The target is a Flavobacterium protein assigned to the Mis12-Mtw1 family, possibly a single domain of it.

Target sequence: MNKLEGIADSLEVKIQELFQKMENLKLENQELRLKLRYSESIILKQGGDLKKIKSELDSVKITNSLLGSDEFKRDTKLKINSLIKEIDYCIAQLSE

The site is a long, largely helical surface where leucines and isoleucines lie among charged side chains. An 85-residue minibinder starts out lying along it, mainly through its second and third helices.

Starting binder: SAEARRARRRLGGPLADILVYAEGRELADTSMEMIAIFKAQLAEAEANANTPEGRRALEALKRQIIADLRQFKRERLEMLADIDQ

The two are predicted to dock like this:
Amino acid sequence: MNKLEGIADSLEVKIQELFQKMENLKLENQELRLKLRYSESIILKQGGDLKKIKSELDSVKITNSLLGSDEFKRDTKLKINSLIKEIDYCIAQLSE
Amino acid sequence: SAEARRARRRLGGPLADILVYAEGRELADTSMEMIAIFKAQLAEAEANANTPEGRRALEALKRQIIADLRQFKRERLEMLADIDQ
Repeated sequence: MNKLEGIADSLEVKIQELFQKMENLKLENQELRLKLRYSESIILKQGGDLKKIKSELDSVKITNSLLGSDEFKRDTKLKINSLIKEIDYCIAQLSE
Repeated sequence: SAEARRARRRLGGPLADILVYAEGRELADTSMEMIAIFKAQLAEAEANANTPEGRRALEALKRQIIADLRQFKRERLEMLADIDQ
């Protein structure tokens, strides 16, 4: 066996290892990008929700409601319970 | 949230309750949109599940989403308990 053939074989193995490492890094990158996109969307929505709540609070102070805090409470409970049902449905679908 | 609970102690009574309820309404809407985002992410991951690496990524994403959904549910149940006080 000549020396050039052995060097070429060793180089081919190293190139294959490099391609495998690149593929693994691409997979990790994809996973991190998905997680980042999720976190960014939550942060953006939370920031907007905070500003909106502040503005709505100021408006409610003006309206001076002896108004139906019971109705607001009931509406809020209904929305949260509906969300819980959707969450349970999603978990069941993913766990099948 | 911690902010809403602190405001409740400072403001007292009906105004603090309105803050808690307003936060709960907005978080419920945000969570429903986030569930739609999860479904889109799962569809993308399933489209890429042609290789063993893609399959592993899909299963990891499923586990992460289930964990996140369970945490969100816990938080919303705590919010319901706070509202009922």

All structures and outcomes here are computed, and none has been confirmed by experiment.

Does Y21R enhance predicted affinity over the starting design? The binder's Tyr21 rests against target Phe72, Lys73 and Thr76. No, affinity is comparable. Arg21 finds no steady partner, the pose shifts, and binder Arg25 loses its salt bridge to Asp75. A new contact between the binder's Phe72 and target Ile87 may compensate.

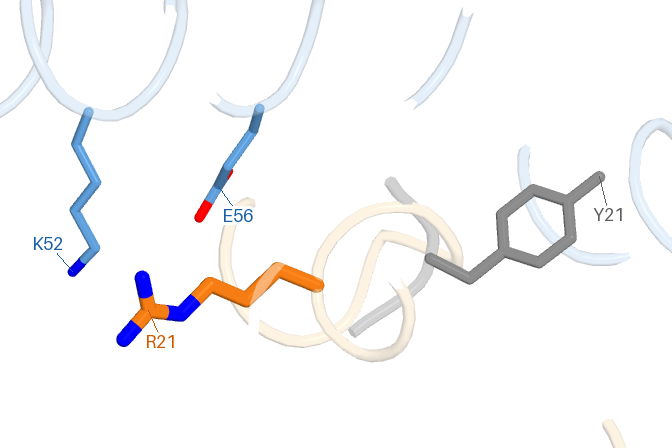
Y21R near target Lys52 and Glu56, with the old binder laid onto the new pose, the old side chain gray, the new one orange and target residues blue. These views use one predicted model apiece and draw its polar contacts as dashes; the discussion ignores those that don't recur across predictions.

If I introduce I18L, does predicted binding go down? Binder Ile18 touches target Val60. No, it holds steady. In a shifted pose Leu18 meets target Leu67, apparently trading one hydrophobic contact for another.

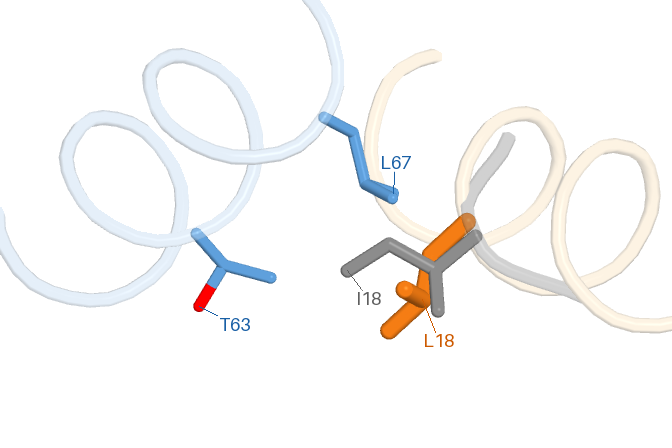
I18L with target Thr63 and Leu67, the old binder overlaid on the new pose.

How does predicted affinity change with K73Y? Binder Lys73 lies against target Ile84 and Ile87 and forms a salt bridge with Asp88. Affinity falls. No reliable pose emerges, so the reason is uncertain, but tyrosine cannot supply the positive charge that pairs with Asp88.

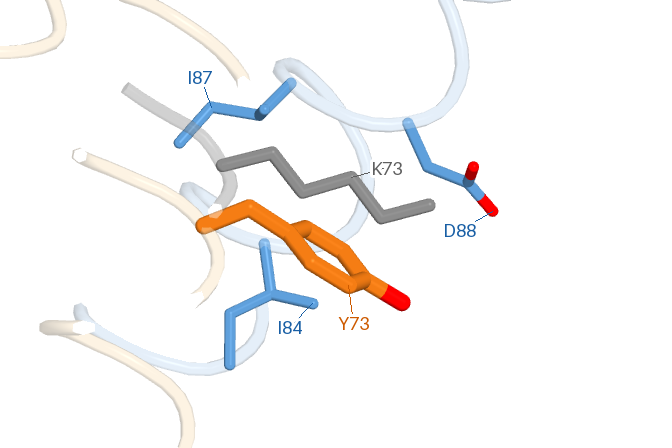
K73Y with target Ile84, Ile87 and Asp88.

Do I37N and R70M together favour or disfavour predicted binding? Binder Ile37 only grazes target Ser41, as Arg70 does Ile91. They do neither. The pose shifts, Asn37 has no lasting contact, and Met70 still just brushes Ile91, suggesting both positions are peripheral.

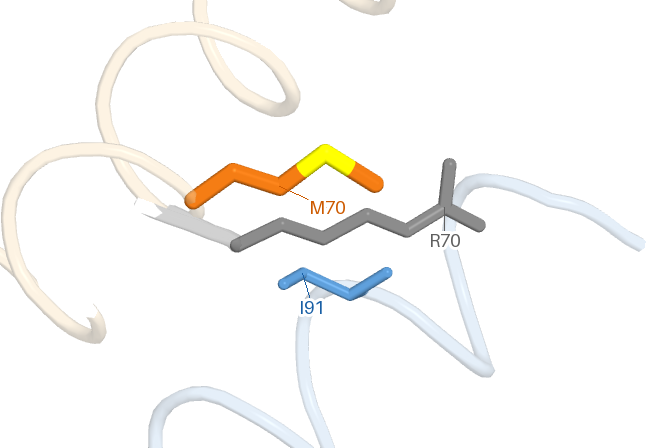
R70M with target Ile91.

Is A22D expected to bind more tightly than the running best? Binder Ala22 is just within reach of target Glu56 and Phe72. No, it is comparable. Asp22 has no steady partner, and as the pose moves, binder Tyr21 and Arg25 leave Phe72 and the Asp75 salt bridge breaks. The contacts do not explain why this costs so little.

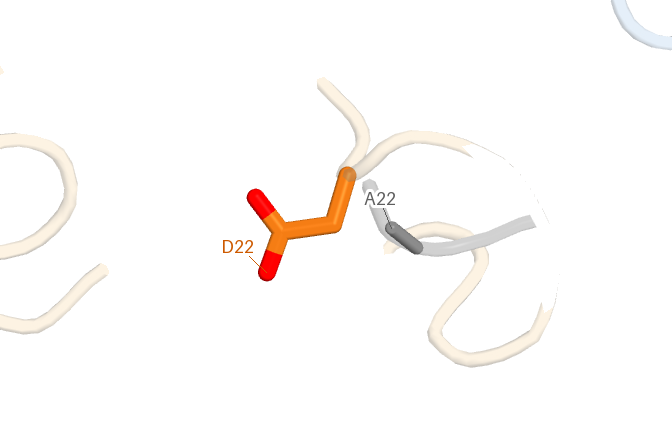
A22D, with the old binder overlaid on the new pose.

Does E26N lower modelled binding? Binder Glu26 forms a salt bridge with target Lys52 but sits near the like charges of Asp49 and Glu56. No, it holds steady. Asn26 rests on target Ile53, and the lost attraction may cancel the relieved repulsion.

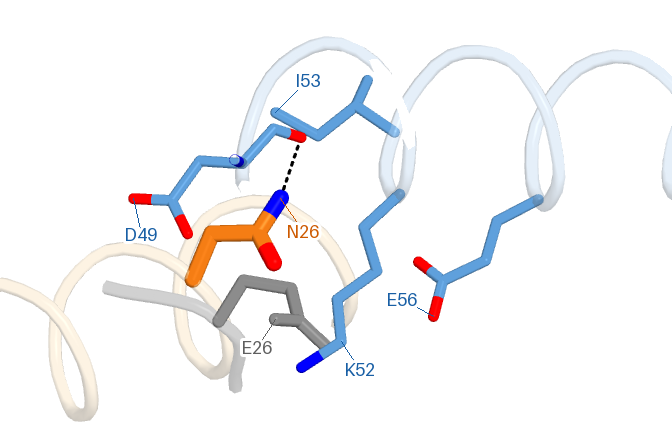
E26N with target Asp49, Lys52, Ile53 and Glu56.

What happens to predicted affinity with E53T? Binder Glu53, in the third helix, touches target Leu27. Affinity stays level. The pose shifts and Thr53 makes no consistent contact, so the old one probably adds little.

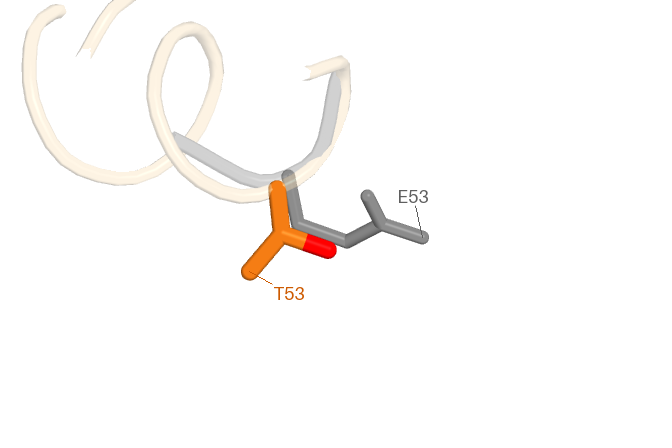
E53T, with the old binder overlaid on the new pose.

Do E3W and K62F help or hinder predicted binding? Binder Glu3 skims target Leu50, and Lys62 skims Leu94. They hinder it. The pose can no longer be trusted. The bulky rings may fit poorly, but neither can be blamed individually.

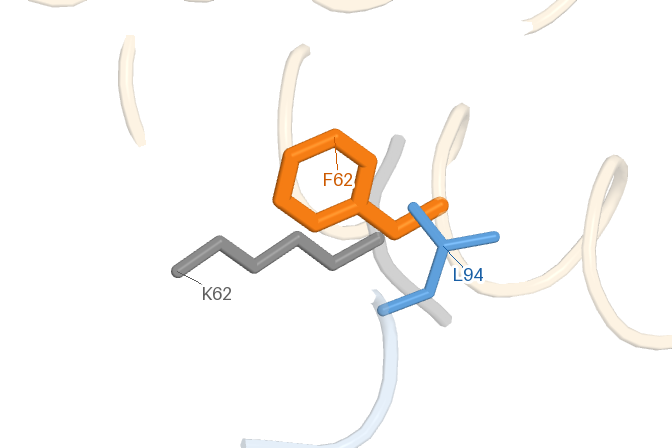
K62F with target Leu94.

Do I18M and R25Q enhance predicted affinity? Binder Ile18 touches target Val60, while Arg25 lies across Phe72, Thr76 and Lys79 and pairs with Asp75. Yes, affinity is enhanced, and this design becomes the running best. Met18 reaches target Asn64 and Phe72, while Gln25 hydrogen-bonds to Thr76 and stays against Lys79. Binder Tyr21 also gains a backbone hydrogen bond with Thr76. Flexible methionine may suit the aromatic ring, and neutral glutamine may sit more easily beside a lysine, but their contributions cannot be separated.

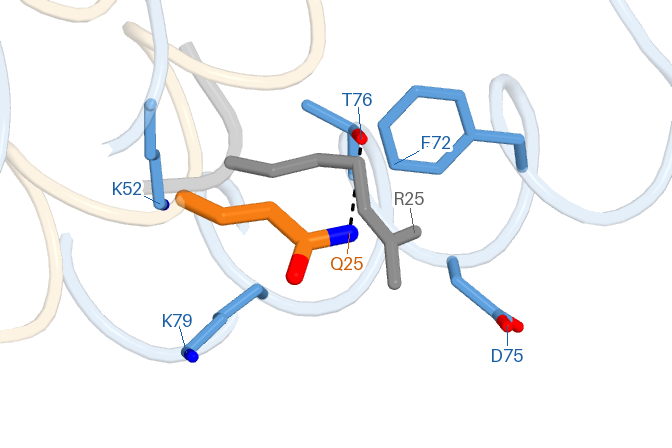
R25Q with target Phe72, Asp75, Thr76 and Lys79.

If I add R76E, does predicted binding go down? Binder Arg76 leans on target Leu83 and Ile84. No, it goes up, and the mutation is carried forward. Glu76 keeps those partners. In the shifted pose, binder Met18 reaches Ser69 and Gln25 gains Phe72 and a hydrogen bond to Lys79, though Tyr21 loses its backbone bond. A negative charge plausibly suits a target helix bearing Lys77 and Lys79, although Glu76 forms no salt bridge.

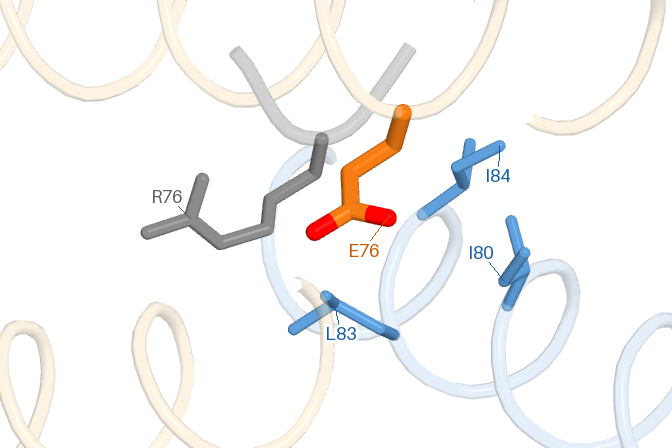
R76E with target Ile80, Leu83 and Ile84.

How does predicted affinity respond to S31H? Binder Ser31 sits against target Leu83. Affinity rises, giving a new running best. His31 only brushes Leu83, while binder Lys62 settles onto Leu94 farther along. The local contacts do not explain the gain, which may be indirect.

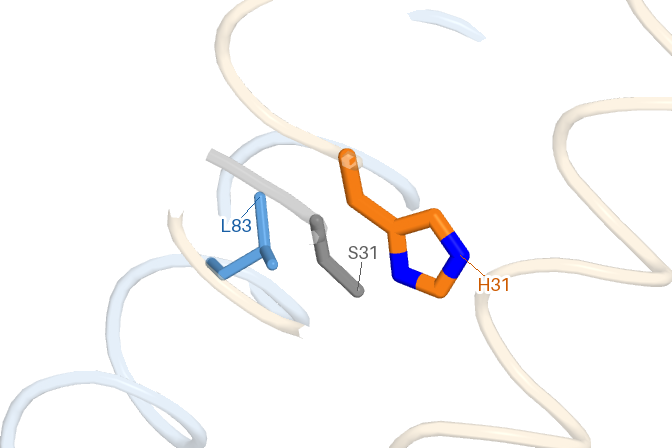
S31H with target Leu83.

Does I37M favour or disfavour modelled binding? Binder Ile37 has no steady contact in the running best. The mutation does neither. Met37 also finds no partner, as expected for a position outside the interface.

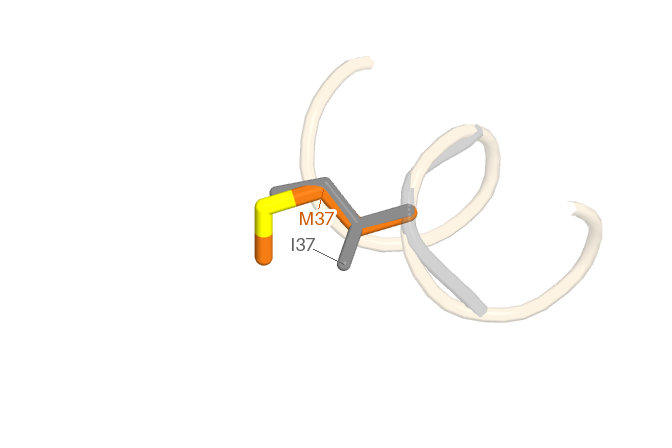
I37M, with the old binder overlaid on the new pose.

Does D29E improve predicted affinity over the running best? Binder Asp29 forms a salt bridge with target Lys79. No, affinity is comparable. Glu29 keeps the bridge, and binder Gln25 now also leans on Lys79. Either length of acid seems to serve.

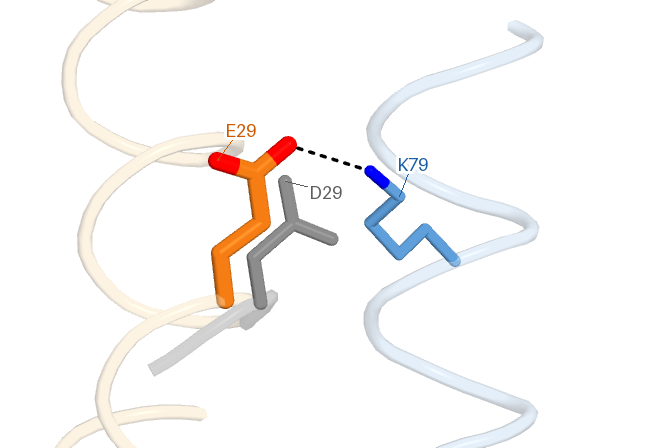
D29E with target Lys79.

Does predicted binding go down if I introduce I35Q? Binder Ile35 nestles against target Ile87. Yes, it drops. Gln35 merely grazes Cys90, and the salt bridge from binder Lys39 to Glu86 disappears. Binder His31 and Lys73 move onto Ile87, but apparently cannot make up for replacing a hydrophobic side chain with a polar one.

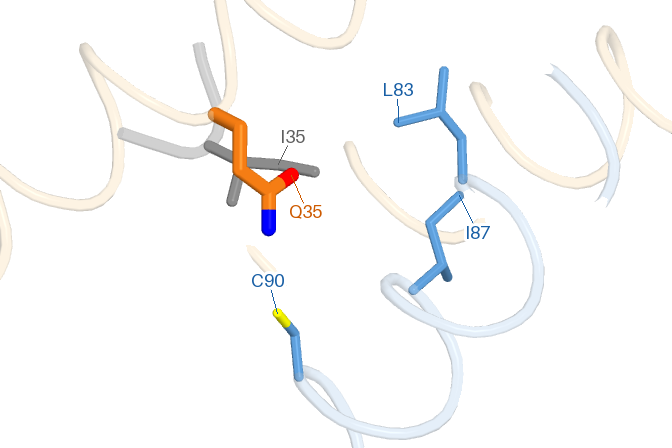
I35Q with target Leu83, Ile87 and Cys90.

What do Q25D and M32E do to predicted affinity? Binder Gln25 touches target Phe72 and hydrogen-bonds to Thr76 and Lys79, while Met32 covers Leu83. Affinity falls sharply. The pose shifts, Asp25 pairs with Lys79 as binder Asp29 loses that bridge, and Glu32 has no steady contact. Binder Met18 leaves Phe72, though His31 gains a hydrogen bond to Glu86. Competition between acids and a charge beside Leu83 could both contribute, and neither mutation is tested alone.

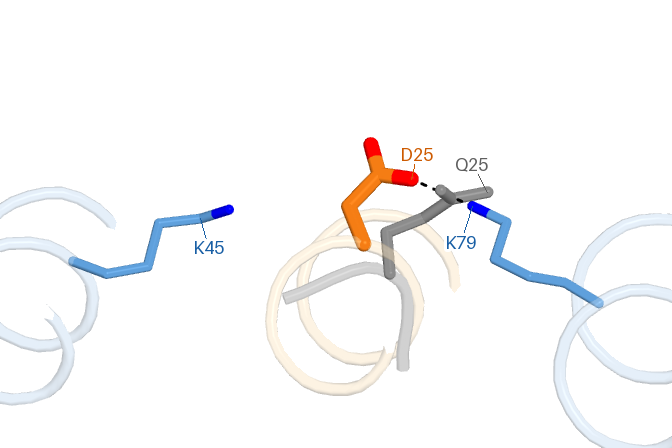
Q25D with target Lys45 and Lys79, the old binder overlaid on the new pose.

Does M32F help or hinder predicted binding? Binder Met32 rests on target Leu83. It does neither. Phe32 covers the same leucine with small adjustments elsewhere, suggesting that either hydrophobic shape fits.

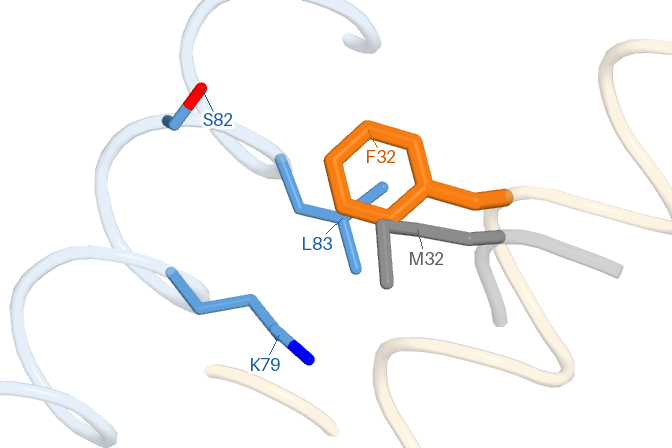
M32F with target Lys79, Ser82 and Leu83.

The best design overall carries I18M, R25Q, S31H and R76E. It is predicted to bind far better than the start, with a confidently modelled interface.

Final binder: SAEARRARRRLGGPLADMLVYAEGQELADTHMEMIAIFKAQLAEAEANANTPEGRRALEALKRQIIADLRQFKREELEMLADIDQ

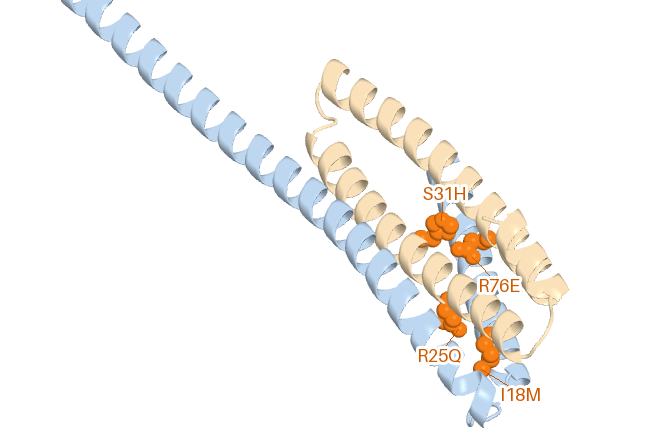
The final complex, with the target pale blue, the binder pale orange and the mutated side chains as orange spheres.

What does this target want from a binder? The predictions favour two helices covering its stretch from Ser65 to Ser95, with hydrophobic side chains along the middle. Binder Ile35 meets Ile87, and methionine or phenylalanine at 32 covers Leu83. Though untested, binder Leu42, Ile65, Ile66, Leu69, Leu77 and Leu80 extend this packing over target Ile80, Ile84, Ile91 and Leu94. At the other end, binder Met18 and Gln25 are favoured as a pair around Phe72, Thr76 and Lys79.

Complementary charges line the edges: binder Lys73 with Asp88, Lys39 with Glu86, Asp84 with Lys77, and either acid at 29 with Lys79. The predictions also prefer glutamate to arginine at binder position 76, and histidine to serine at 31. They argue against glutamine at 35, tyrosine at 73, acids at 25 and 32 together, and the combination of bulky aromatics at 3 and 62.